Shaping a minibinder against a clan AA aspartic protease

A phenylalanine on a beta strand marked the site, a greasy ring on a surface that also carried arginines and glutamates. It belonged to the target, a clan AA aspartic protease from Armatimonas sp., or possibly one domain of it. Nothing here was measured, and every structure and outcome was a computed prediction.

The target had this sequence: MRISGSVSALSAEVTLSLVLSAGNRRDVAFVVDTGFLGALALPEADLERLGWRVFGQTEATLADGSSCTTLVYEARVAWGEGVLRVAALAMGDRPLLGTALLEECHLGIDFTEGGTVQITPLTR

The 65-residue binder began as: MRLLMTLYLNEEYLRNAADFFGIDAEDVIRKGIVKARVVTERGKVLLVIITQLGPDRFKAEIFEQ

Backbone model:
């Protein structure tokens, strides 16, 4: 499994293939955010269009230290040869990929314009 | 054990979350609390505790072992 992307304006982005409720797939660019401890965060308007069901509400801590209550969706993402079901928090203005999904992965980033971003499994 | 997430649920959300974790939502309503061991698709073992807080209010606490 290898997930790839690039750096633009010092933002490290990768493309994930989301599996929609209808079964079709949609490629979405995510900003890799090692300070976000969840799996995924997406703007609520984006989540409303993907057809995933809502699990409930949770309290999330924002980058400025404040907290908010946000909806949590059952996201489905292609990962390796399978599909993972993970929590996606309805927050922010850009899709984020957090450390819960990066667990047991190597993240490589060349921080220059057009530099490579790669996520690969750690060998065990 | 580390707490990963707390979900606040109405009955509709309870049914979605319980279905996801393989928990019978009616057991939560009937017993007021259910604890379950859940193995994720990546092999991680979670402890999921769902507690009824009121007639249409529940919480689910998800712990990593």
């Amino acid at each position: 499994m290898r997930i790839s992307g690039s750096v633009s304006a010092l933002s490290a982005e990768v493309t994930l293939s989301l599996v929609l409720s209808a079964g079709n797939r949609r490629d979405v660019a995510f900003v890799v955010d090692t300070g976000f401890l969840g799996a995924l965060a997406l703007p609520e308007a984006d989540l409303e269009r993907l057809g995933w069901r809502v699990f409930g509400q949770t309290e999330a801590t924002l980058a400025d230290g404040s907290s908010c209550t946000t909806l949590v969706y059952e996201a489905r993402v292609a990962w390796g040869e399978g599909v993972l079901r993970v929590a996606a928090l309805a927050m922010g203005d850009r899709p984020l990929l957090g450390t819960a999904l990066l667990e047991e992965c190597h993240l490589g980033i060349d921080f220059t314009e057009g530099g490579t971003v790669q996520i690969t499994p750690l060998t065990r | 054990m580390r707490l990963l997430m707390t979900l606040y649920l109405n009955e509709e959300y309870l049914r979605n979350a319980a279905d996801f974790f393989g928990i019978d939502a009616e057991d939560v309503i009937r017993k007021g609390i259910v604890k379950a061991r859940v193995v994720t698709e990546r092999g991680k073992v979670l402890l999921v505790i769902i507690t009824q807080l009121g007639p249409d209010r529940f919480k689910a606490e998800i712990f990593e072992q």

Each mutant was built from the working design, meaning the best one so far, and compared with it. The first had E to R at position 64, on the binder's fourth strand, where the glutamate sat near the like charge of the target's E103. Predicted binding went up. The arginine formed a salt bridge with E103, and the binder's K44 gained one with the target's E104. Turning repulsion into attraction probably explained the gain, and this became the working design.

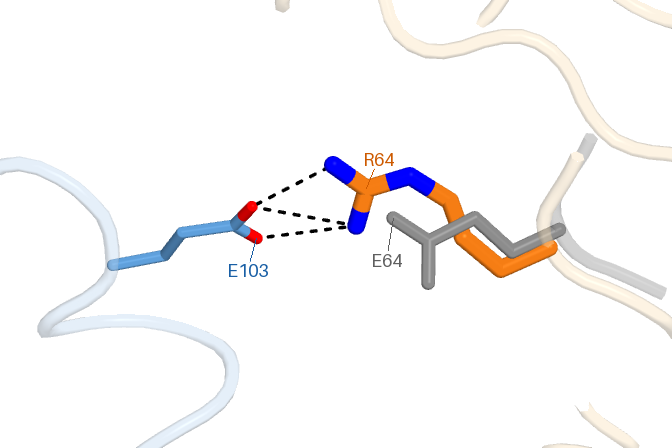
E to R at position 64, with the old side chain in gray, the new one in orange and the target's E103 in blue. Each close-up shows one of several predicted models, with close polar atoms joined by dashes; a bond that most other predictions lack is treated as absent in the text.

Next came Y to F at position 8, on the first strand, whose backbone was hydrogen-bonded to that of the target's Q57. The mutant was expected to bind about as tightly. The bond survived, presumably because it had no need of the side chain's hydroxyl. The working design kept tyrosine.

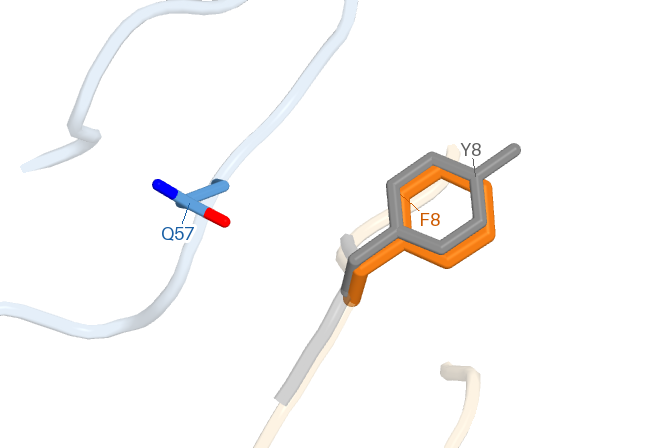
Y to F at position 8, beside the target's Q57.

L to N at position 9 replaced a leucine that only grazed the target's F55 and G56. Modelled binding held steady. Asparagine brushed those residues and Q57, while the binder's Y13 picked up the target's L71. So marginal a position seemed able to take a polar group, but leucine stayed.

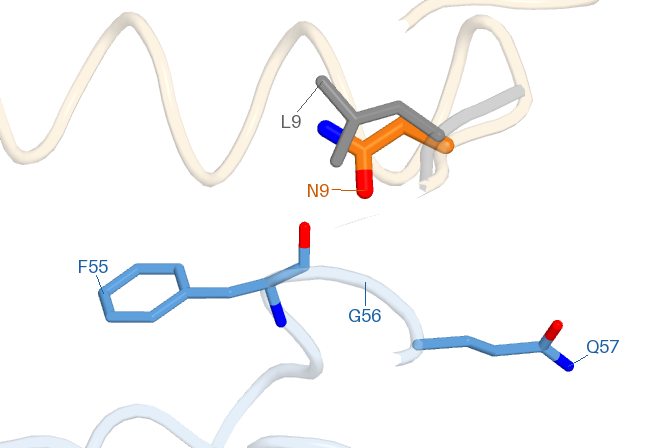
L to N at position 9, with the target's F55, G56 and Q57.

Y to Q at position 8, the backbone partner of the target's Q57, came with F to D at position 20, where a ring on the first helix lay against the target's F55, E74 and R85. Given both, the model expected diminished binding. Position 8 kept its bond. The aspartate still met F55 and made a backbone hydrogen bond with R85, but put negative charge beside E74, and the binder's R42 lost its bond to the target's E103 backbone. Repulsion and the missing ring were plausible causes, though neither mutation was tested alone. Both were dropped.

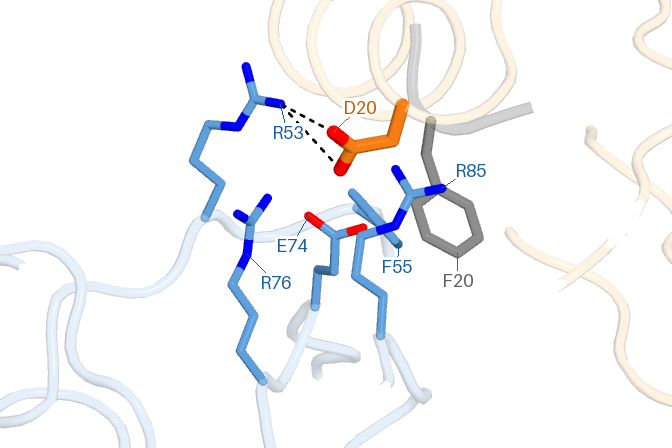
F to D at position 20, among target residues including F55, E74 and R85.

E to D at position 41 shortened a loop residue that rested on the target's L84 and R85, holding R85 by a salt bridge and a hydrogen bond to its backbone. The mutation preserved predicted binding. Aspartate gave up the packing but kept both polar links, which suggested that those mattered more. Glutamate remained.

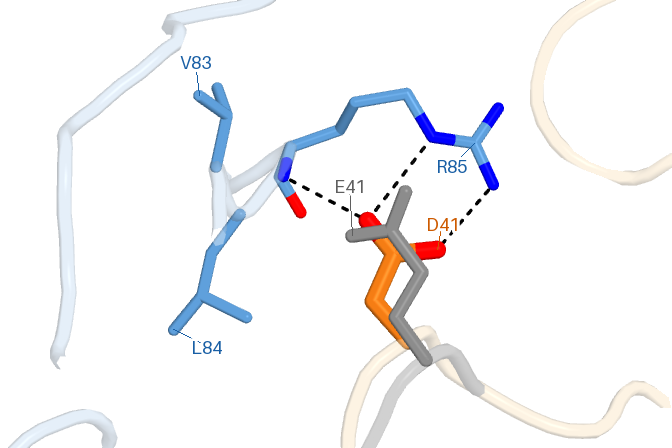
E to D at position 41, with the target's V83, L84 and R85.

M to F at position 5 was paired with R to K at position 42. The methionine had touched the target's V72, while the loop arginine had leaned on the target's L84 and hydrogen-bonded to the backbone of A100, L101 and E103. Computed binding went far down. Phenylalanine left V72 and merely skimmed the target's T58, and lysine kept only L84 and the L101 bond. Lysine offers fewer hydrogen-bond donors than arginine, but either mutation could have done the damage, and neither was kept.

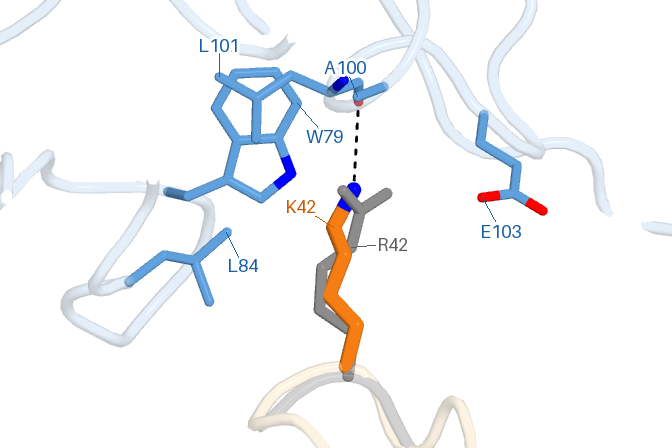
R to K at position 42, with the target's W79, L84, A100, L101 and E103.

Another mutant combined L to V at position 7, on the first strand against the target's V72, with K to L at position 44, on the third strand and salt-bridged to the target's E104. It was expected to bind far less tightly. Valine met the target's F55 and G56 instead of V72, and leucine could form no salt bridge. Some packing appeared elsewhere, but the binder's E41 and R42 lost bonds to the target's backbone. The lost polar links may have outweighed the gains, though the blame could not be divided. The pair was discarded.

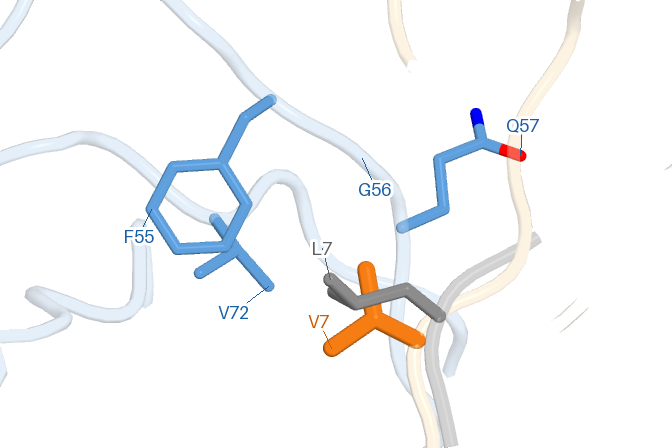
L to V at position 7, with the target's F55, G56, Q57 and V72.

L to K at position 7 then changed only that leucine, the one against the target's V72. Predicted binding declined sharply. Lysine lay along the target's G56 and V72 and hydrogen-bonded to the F55 backbone, which probably could not repay the cost of placing a charge in greasy surroundings. Leucine stayed.

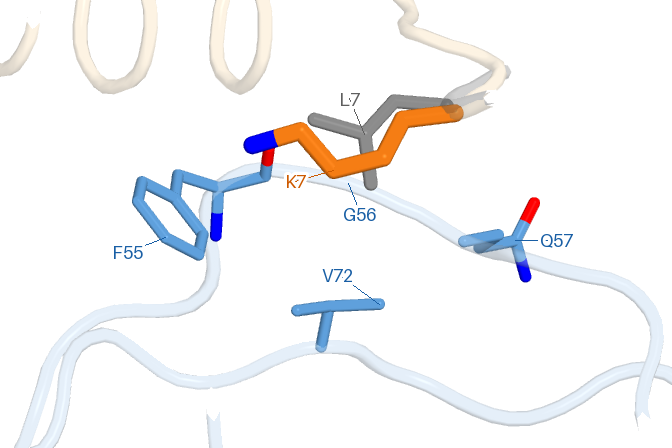
L to K at position 7, with the target's F55, G56, Q57 and V72.

A to V at position 17 enlarged a residue on the first helix that scarcely reached the target's F55. The model expected improved binding. Valine settled against the ring, its extra methyl groups apparently filling space that alanine had left open. It joined R64 in the working design.

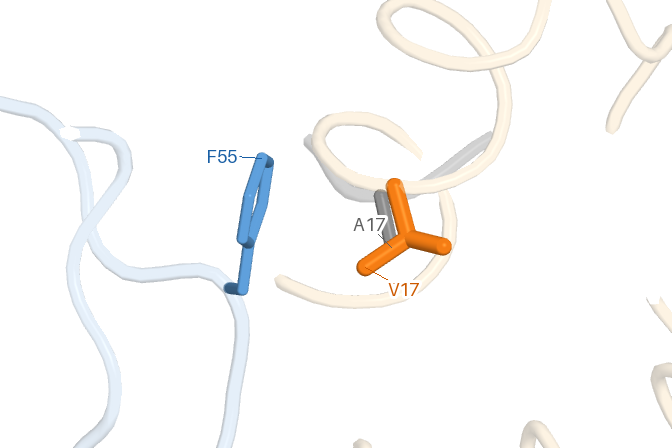
A to V at position 17, beside the target's F55.

E to L at position 41 replaced the glutamate that lay on the target's L84 and bonded to R85. The mutation loosened modelled binding. Leucine made only glancing contact with the target's V83 and L84, so the likely cost was losing the R85 links with nothing in return. It was set aside.

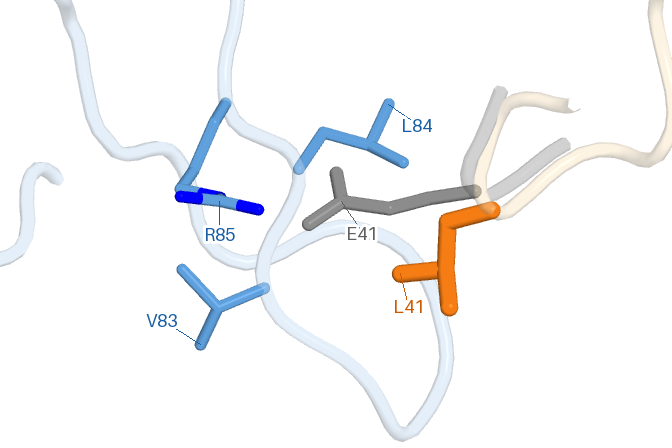
E to L at position 41, with the target's V83, L84 and R85.

L to M at position 9, at the fringe of the target's F55 and G56, came with F to Y at position 20, which contacted the target's F55, E74 and R85. Predicted binding rose. Methionine remained peripheral, while tyrosine stayed against F55 and R85, gave up E74 and hydrogen-bonded to the R85 backbone. The binder's L7 also gained contact with F55 and G56. The new bond was an attractive explanation, but the two mutations were never separated. Both entered the working design.

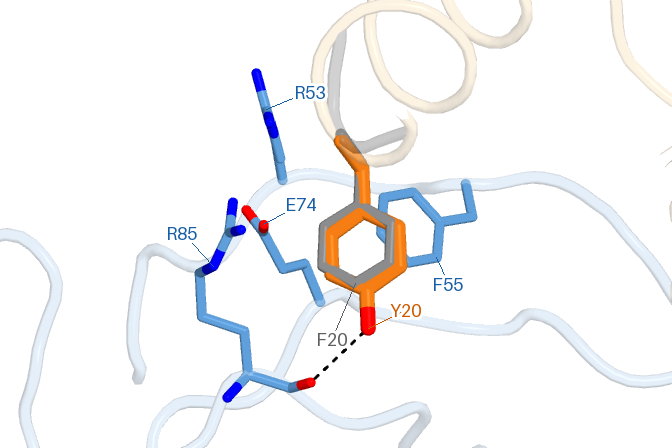
F to Y at position 20, with the target's R53, F55, E74 and R85.

L to K at position 7 was tried in this new background, where leucine touched the target's F55, G56 and V72. The mutant was expected to bind much less tightly. It could not be placed reliably on the target, so no new contacts could be read. A charge in a hydrophobic patch was again the likely trouble, and leucine was retained.

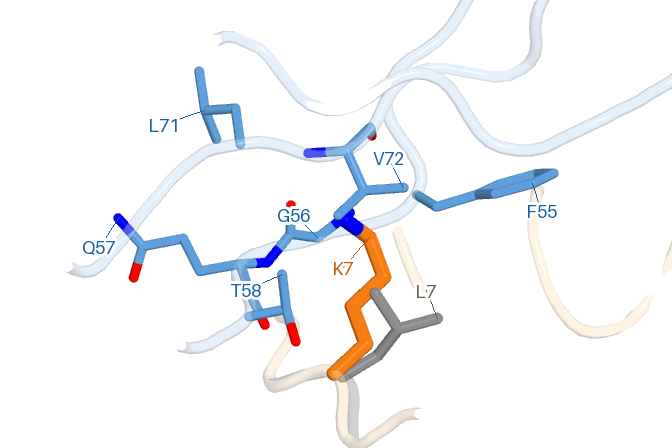
L to K at position 7, with the mutant laid onto the earlier design's pose near target residues including F55, G56 and V72.

Y to F at position 13 altered a ring on the first helix that covered the target's V54, F55 and G56. Computed binding held steady. Phenylalanine covered the same residues, suggesting that the ring did the work without the hydroxyl. The working design was unchanged.

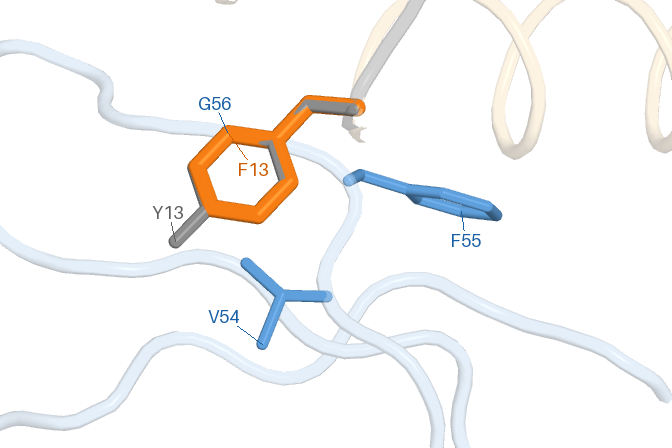
Y to F at position 13, with the target's V54, F55 and G56.

E to R at position 41 was combined with R to F at position 42. Both old residues had touched the target's L84, with the glutamate bonded to R85 and the arginine to the backbone of A100 and L101. The model expected essentially unaltered binding. Those bonds disappeared, leaving the new arginine against L84 and the phenylalanine against the target's E103 and E104. Fresh packing may have compensated, but the contacts did not really explain the result. Neither mutation was adopted.

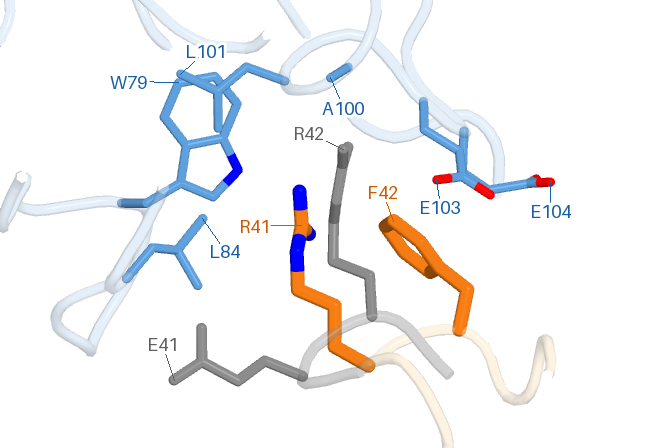
E to R at position 41 and R to F at position 42, with the old binder laid onto the new pose near target residues including L84, E103 and E104.

L to I at position 7 reshaped the side chain facing the target's F55, G56 and V72. The mutation preserved predicted binding. Isoleucine lost V72 but held the others, so a hydrophobic residue of the same size seemed sufficient. Leucine remained.

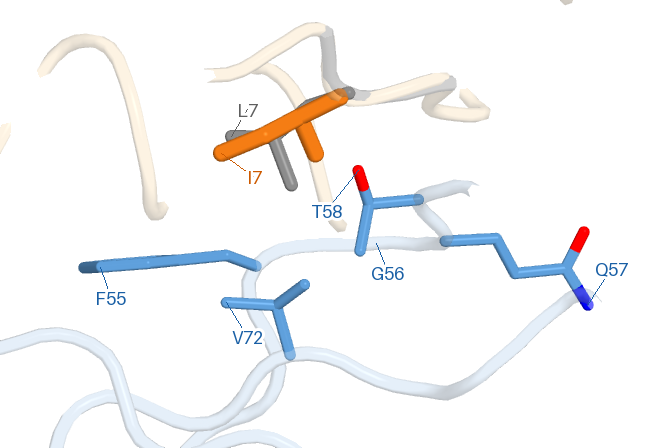
L to I at position 7, among target residues including F55, G56 and V72.

L to Q at position 46 changed a third-strand residue with no lasting contact with the target. Modelled binding was flat. Glutamine made none either, which probably explained the indifference, and it was not carried forward.

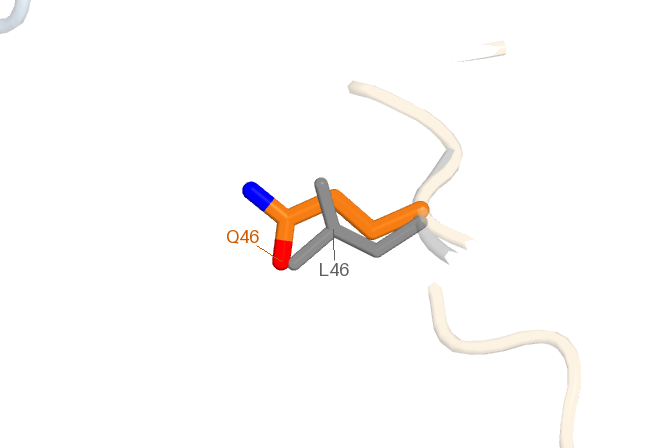
L to Q at position 46, with no target residue near enough to draw.

Y to V at position 20 replaced the ring that lay on the target's F55 and R85 and bonded to the R85 backbone. The binder was expected to bind less tightly. Valine touched the target's F55 and E74 but no longer engaged R85, presumably for lack of both reach and a hydroxyl. Tyrosine stayed.

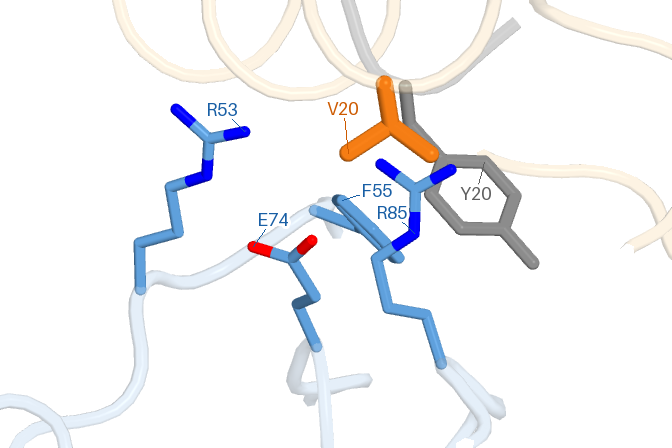
Y to V at position 20, with the target's R53, F55, E74 and R85.

The best design overall therefore carried E to R at position 64, A to V at position 17, L to M at position 9 and F to Y at position 20. It was predicted to bind far better than the starting design, with a confidently modelled interface.

Its sequence was: MRLLMTLYMNEEYLRNVADYFGIDAEDVIRKGIVKARVVTERGKVLLVIITQLGPDRFKAEIFRQ

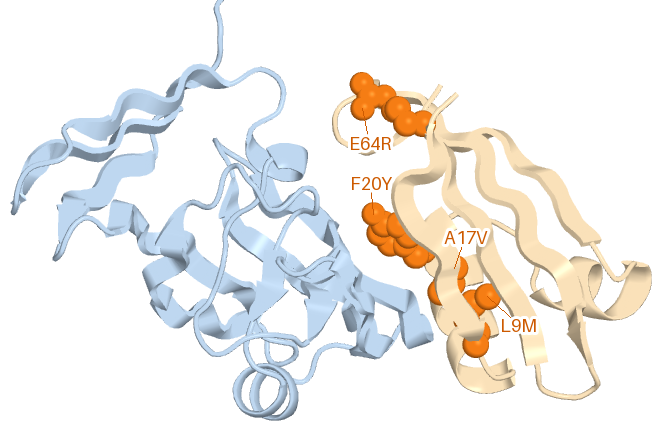
The whole final complex, with the target in pale blue, the binder in pale orange and the side chains that differ from the start as orange spheres.

What the predictions favored was hydrophobic cover for the target's F55 and its neighbors. On the binder, that meant leucine or isoleucine at position 7, an aromatic ring at 13, valine at 17 and another ring at 20, where tyrosine did best in company with methionine at 9. Position 8 contributed through its backbone, while positions 9 and 46 tolerated polar replacements.

Around that center, the predictions favored complementary charges, with an acidic residue at binder position 41 for the target's R85 and positive residues at 64, and probably 44, for its E103 and E104. Arginine at binder position 42 supplied bonds to the target's backbone, although arginine at 41 with phenylalanine at 42 did about as well. The choices to avoid were lysine at 7, a small residue at 20 and leucine alone at 41, along with the paired mutations at 5 and 42 and at 7 and 44, whose individual costs remained unresolved.